Scientist: The target is a bacterial colicin E3-like ribonuclease domain-containing protein: MDPYKGSVRTNGRSGKSARFYEWDHTHNDIEVYGPGPAYRHLGSMDPRDGDMYKGPVKGRNLQGKLR

The starting nanobody, numbered sequentially along its chain, is: QVQLQESGGGLVQAGGSLRLSCATSTHTLNLVVFAWFRQAPGKEREFVAVLIRIIGMTDYANSVKNRFTISRDNAKNTVYLQMNSLKPEDTAVYYCAAAQMDKNKGGRYEFDNWGQGTQVTVSS

Colleague: All structures and binding effects discussed here are computed, not measured.

Scientist: The first candidate carries Lys105Arg. What happens to this nanobody lysine's contact with the target's like-charged Arg48?

Colleague: Predicted binding is about the same, so the starting design remains the parent. No reliable pose emerges, but arginine keeps the positive charge and presumably any repulsion.

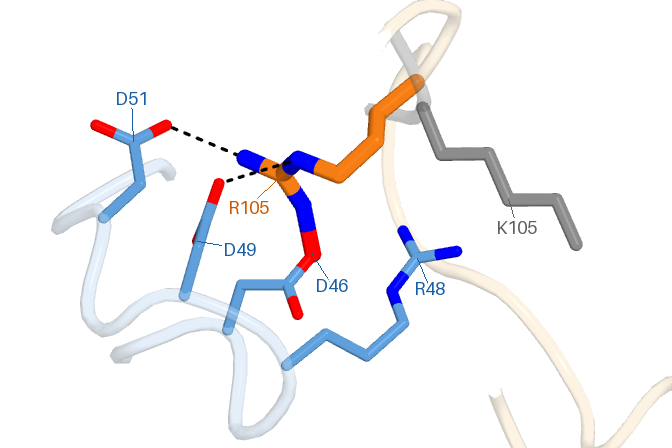
Lys105Arg is shown with the old side chain gray, the new one orange, and target Asp46, Arg48, Asp49 and Asp51 blue. The close-ups each come from a single predicted structure, whose polar contacts are dashed; the description keeps to bonds found in a majority of the models.

Scientist: What about Val33Ala in CDR1, where valine rests against target Pro47 and Arg48?

Colleague: It is predicted to bind worse. Its placement is uncertain, though alanine may be too short to reach those residues.

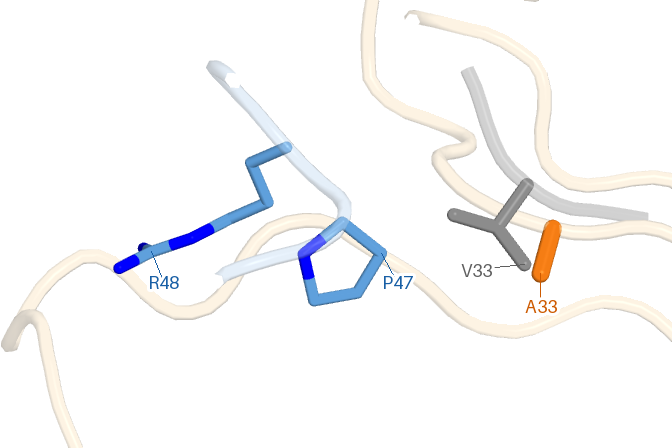
Val33Ala appears beside target Pro47 and Arg48.

Scientist: In CDR3, Tyr109 touches target Asn28, Pro47 and Arg48. What does Tyr109Ile do?

Colleague: Expected affinity hardly changes, and the parent stays. Isoleucine touches target Pro47 and Arg48, and its backbone hydrogen-bonds with Asn28. Gains and losses elsewhere, mostly around target Arg48, may cancel out.

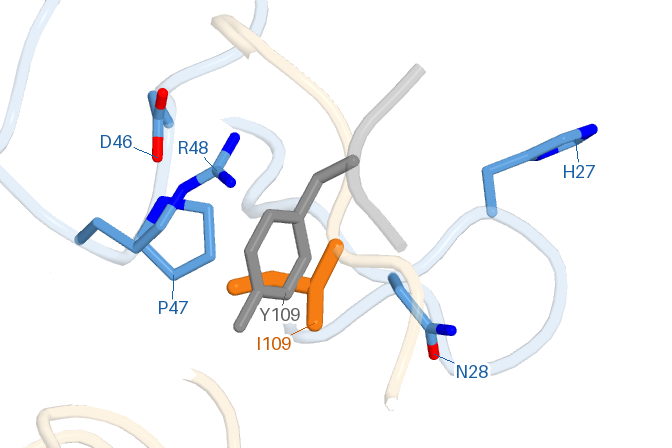
Tyr109Ile is shown with target Asn28, Pro47 and Arg48.

Scientist: And Met101Trp with Asp102Ser? Both original CDR3 residues only graze target Arg48.

Colleague: This candidate comes out ahead in the prediction and becomes the parent. Trp101 lies against target Asp49, Ser102 meets target Arg48, and the binder's Asn104 gains a hydrogen bond to target Asp46. A broad ring and one less negative charge may suit this aspartate-rich loop, but neither replacement can be credited alone.

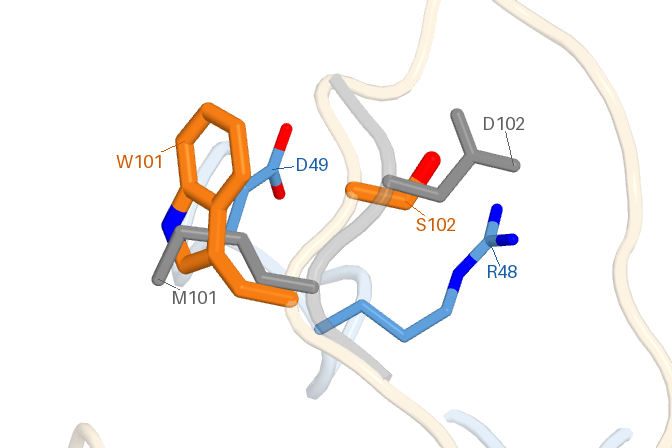
Met101Trp and Asp102Ser appear with target Arg48 and Asp49.

Scientist: In CDR2, Ile54 contacts target Arg48 and Asp49, while Asp59 contacts target Trp23. How does Ile54Ala with Asp59Gly fare?

Colleague: It is expected to be a much weaker binder, and has no dependable pose. Both replacements remove contact surface, so either or both could be responsible.

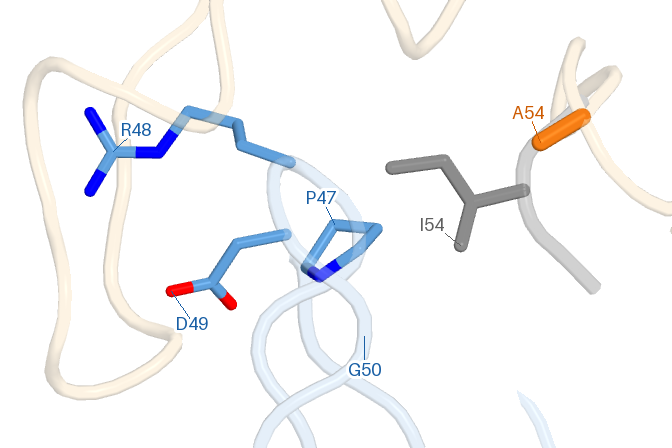
Ile54Ala is overlaid on the parent's pose near target Arg48 and Asp49.

Scientist: What of Phe111Ala, where the CDR3 ring leans on target Asn28?

Colleague: That is predicted to bind far worse. The new contacts are unclear, but the lost ring may both cover target Asn28 and support the shape of CDR3.

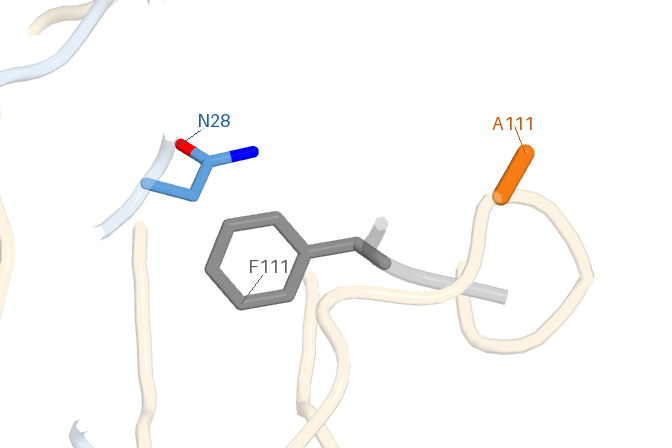
Phe111Ala is overlaid on the parent's pose beside target Asn28.

Scientist: Ile52 in CDR2 sits against target Trp23, Ile30 and Pro47. What does Ile52Leu give?

Colleague: A poorer predicted binder, which cannot be placed with confidence. Leucine has the same size but branches differently, so this hydrophobic patch probably selects for shape.

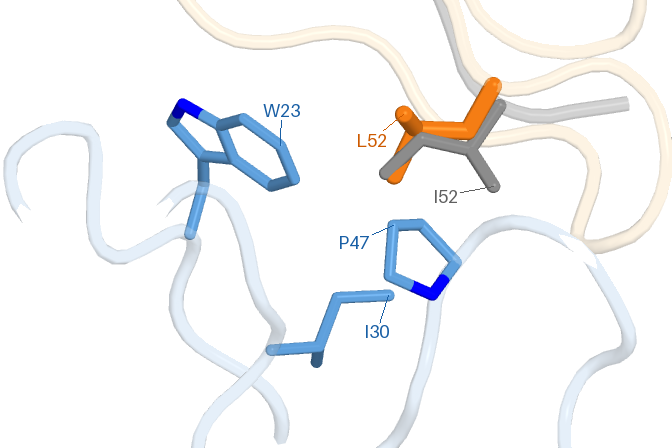
Ile52Leu is shown among target Trp23, Ile30 and Pro47.

Scientist: Next is Asn104Lys in CDR3. The asparagine hydrogen-bonds to target Asp46, touches Tyr53 and bonds through its backbone to Asp49.

Colleague: The replacement is expected to reduce affinity sharply. No trustworthy pose is available. Despite the nearby acids, a long, positive lysine probably cannot reproduce the short amide's hydrogen-bond geometry.

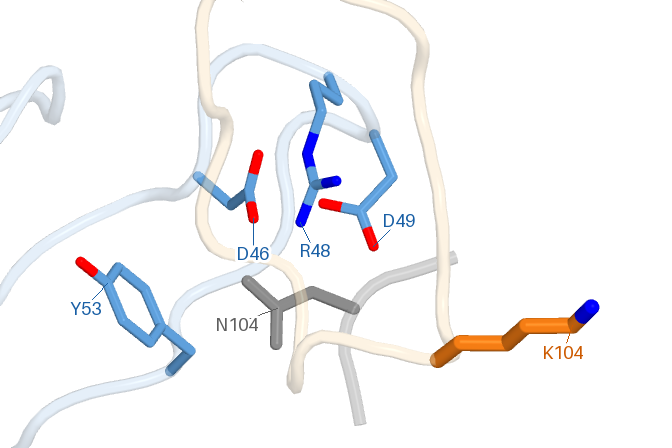
Asn104Lys is overlaid on the parent's pose near target Asp46, Asp49 and Tyr53.

Scientist: And Gly56Asp? This CDR2 glycine shares a backbone hydrogen bond with target Met1.

Colleague: It is predicted to bind better and is carried forward. Aspartate keeps that bond and adds no contact itself. Elsewhere, binder Lys103 gains a salt bridge to target Asp49, while binder Tyr109 loses some packing. The local contacts do not explain the gain, which may be indirect.

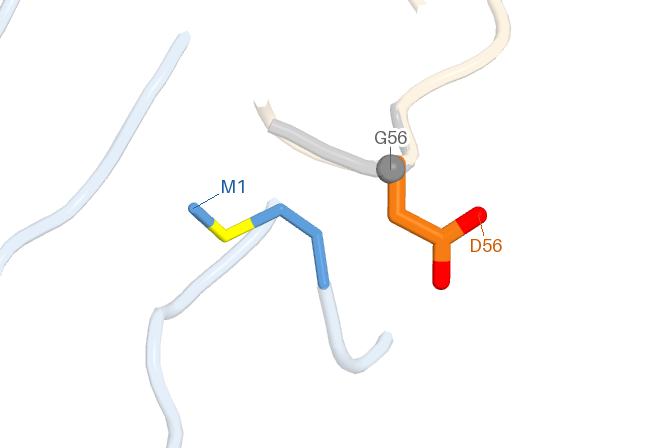
Gly56Asp appears beside target Met1.

Scientist: What about Ile54Thr with Gly107Pro? The isoleucine meets target Arg48 and Asp49, and the CDR3 glycine just brushes target Tyr53.

Colleague: The pair falls far behind in the prediction, with no settled pose. Threonine makes a packing side chain more polar and proline restricts the backbone, and either might be the cause.

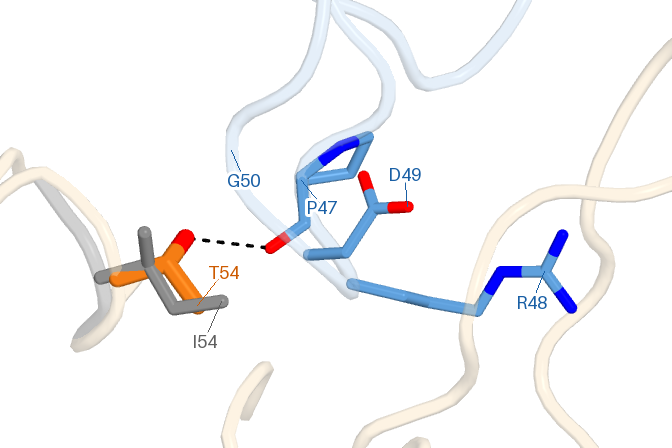
Ile54Thr is shown near target Arg48 and Asp49.

Scientist: The parent's Tyr109 now touches target Arg48 and bonds through its backbone to target Asn28. How does Tyr109Met do?

Colleague: It is expected to enhance affinity, and this candidate becomes the parent. Methionine keeps the backbone bond and fits against target Asn28, Pro47 and Arg48. Binder Trp101 gains a hydrogen bond to the backbone of target Arg48, though binder Lys103 loses its bridge to target Asp49. A flexible, nonpolar chain may follow this surface better than a ring or a branched one.

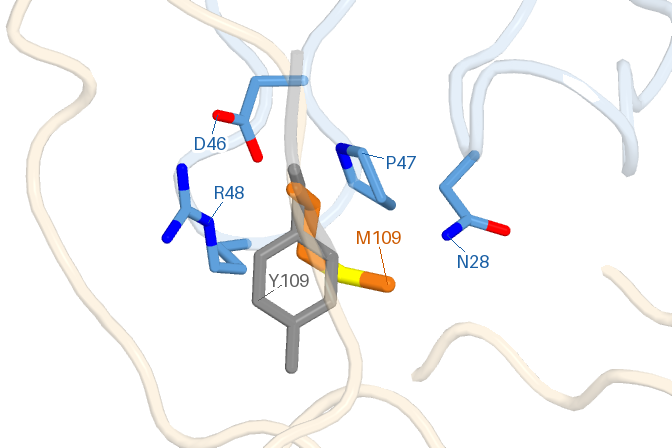
Tyr109Met appears with target Asn28, Pro47 and Arg48.

Scientist: Then Ile54Val with Asn104Pro? The isoleucine still contacts target Arg48 and Asp49, and the asparagine engages target Asp46, Asp49 and Tyr53.

Colleague: This is expected to be a weaker binder. Valine retains only target Asp49, proline makes no stable contact, and binder Trp101 and Ser102 lose their interactions with target Arg48. Lost hydrogen bonds are a plausible cause, but this candidate cannot separate the replacements.

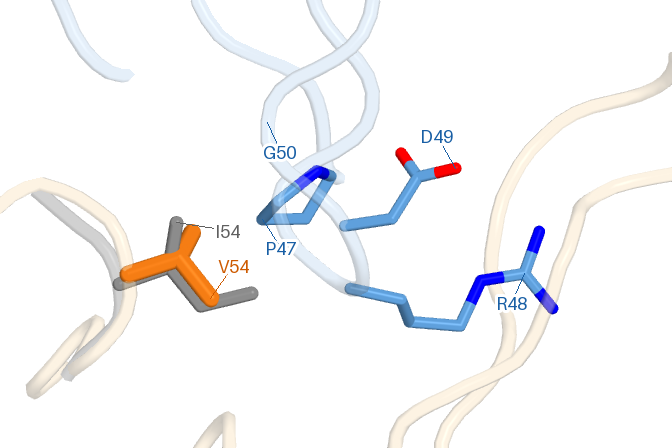
Ile54Val is shown with target Pro47, Arg48, Asp49 and Gly50.

Scientist: Met57 in CDR2 lies across target Arg9, Tyr21, Glu22 and Trp23. What happens with Met57Leu?

Colleague: It comes out behind in the prediction. Leucine only skims that area, suggesting that methionine's reach and flexibility matter on these strands.

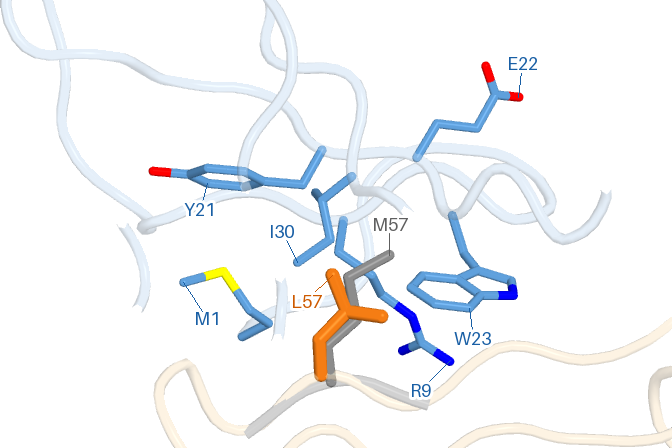
Met57Leu appears near target Arg9, Tyr21, Glu22 and Trp23.

Scientist: How about Asn104Pro alone, replacing the partner of target Asp46, Asp49 and Tyr53?

Colleague: It is predicted to bind worse. Proline touches target Asp51 instead, and binder Trp101 and Ser102 again lose their hold on target Arg48. Proline has neither a side-chain amide nor a backbone NH, which could explain both this result and the earlier pair's.

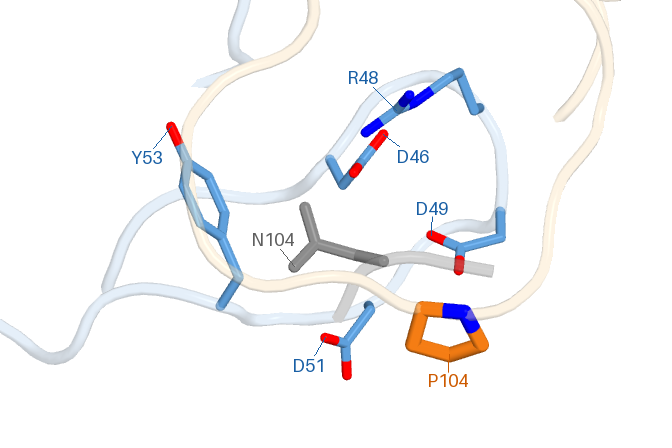
Asn104Pro is shown with target Asp46, Asp49, Asp51 and Tyr53.

Scientist: And Ile54Val with Lys105Ser? The isoleucine rests on target Arg48 and Asp49, while the lysine now has no consistent target contact.

Colleague: The prediction is about level, so the parent is kept. Valine lightly touches the target loop from Pro47 to Gly50, and serine finds no lasting partner. Position 105 seems to contribute little here.

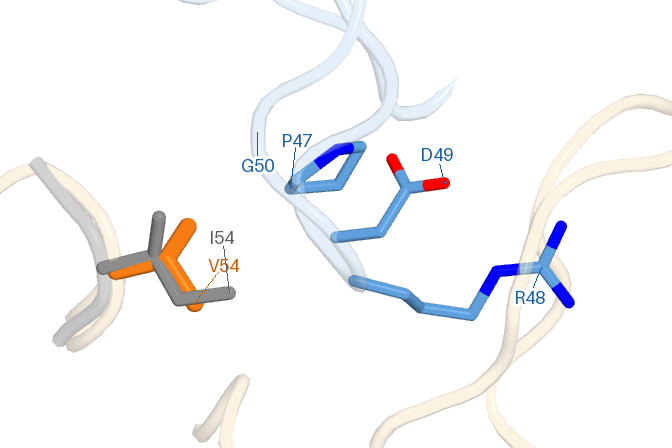
Ile54Val appears beside target residues Pro47 to Gly50.

Scientist: What does Ile54Val do by itself, at that same contact with target Arg48 and Asp49?

Colleague: Predicted binding is essentially unchanged, and isoleucine stays. Valine again makes only glancing contacts, so a slightly smaller branched, nonpolar residue appears tolerable. That also points to proline as the liability when Ile54Val accompanies Asn104Pro.

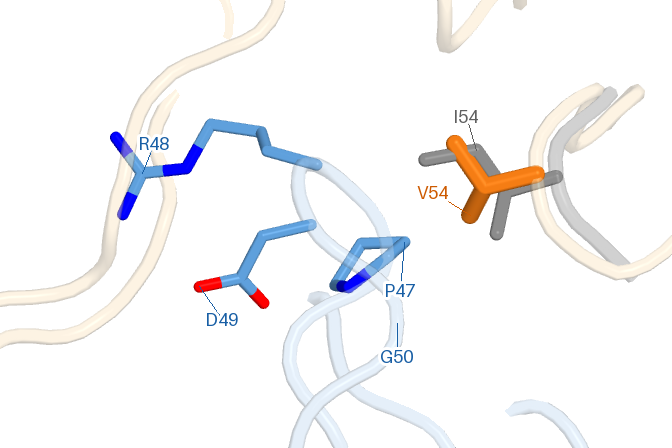
Ile54Val is drawn with target Pro47, Arg48, Asp49 and Gly50.

Scientist: What about Met109His? The methionine fits against target Asn28, Pro47 and Arg48, with a backbone bond to Asn28.

Colleague: It is a far poorer predicted binder. Histidine keeps the backbone bond but trades that packing for contact and a hydrogen bond with target Tyr53. Binder Trp101 loses its bond to target Arg48, and binder Lys103 its salt bridge to target Asp51. The new polar contact apparently cannot repay those losses.

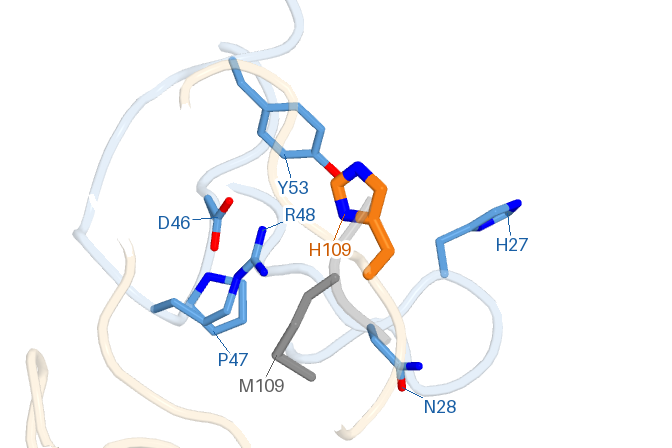
Met109His is shown with target Asn28, Pro47, Arg48 and Tyr53.

Scientist: Which design is best overall?

Colleague: The one carrying Gly56Asp, Met101Trp, Asp102Ser and Tyr109Met. It is predicted to bind far better than the start, with a confidently modelled interface. Its sequence is: QVQLQESGGGLVQAGGSLRLSCATSTHTLNLVVFAWFRQAPGKEREFVAVLIRIIDMTDYANSVKNRFTISRDNAKNTVYLQMNSLKPEDTAVYYCAAAQWSKNKGGRMEFDNWGQGTQVTVSS

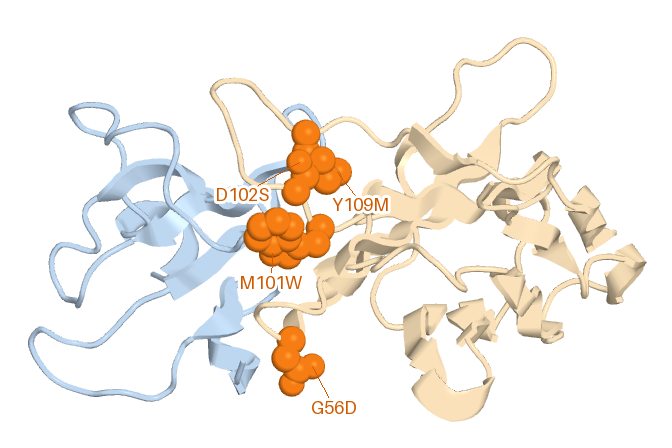
The final complex shows the target in pale blue, the binder in pale orange and the changed side chains as orange spheres.

Scientist: So what does this target want from a binder?

Colleague: The predictions favor well-fitted nonpolar side chains around target Trp23, Ile30 and Pro47. The binder supplies Val33, Phe47, Val50, Ile52 and Ile55, with the long Met57 reaching across the neighboring strands. Near target Asn28, they favor an aromatic ring at binder position 111 and flexible methionine at 109.

Along the target loop from Asp46 to Tyr53, they favor the binder's hydrogen-bonding Asn104, with Trp101 and Ser102 as a pair. Aspartate is preferred to glycine at binder position 56, for unclear reasons. Position 54 accepts isoleucine or valine, and 105 appears permissive.

They argue against trimming binder positions 33 or 111 to alanine, and against leucine at 52 or 57, lysine or proline at 104, and histidine at 109. Reach, shape and hydrogen-bond geometry appear to be better guides here than chemical similarity or opposite charge alone.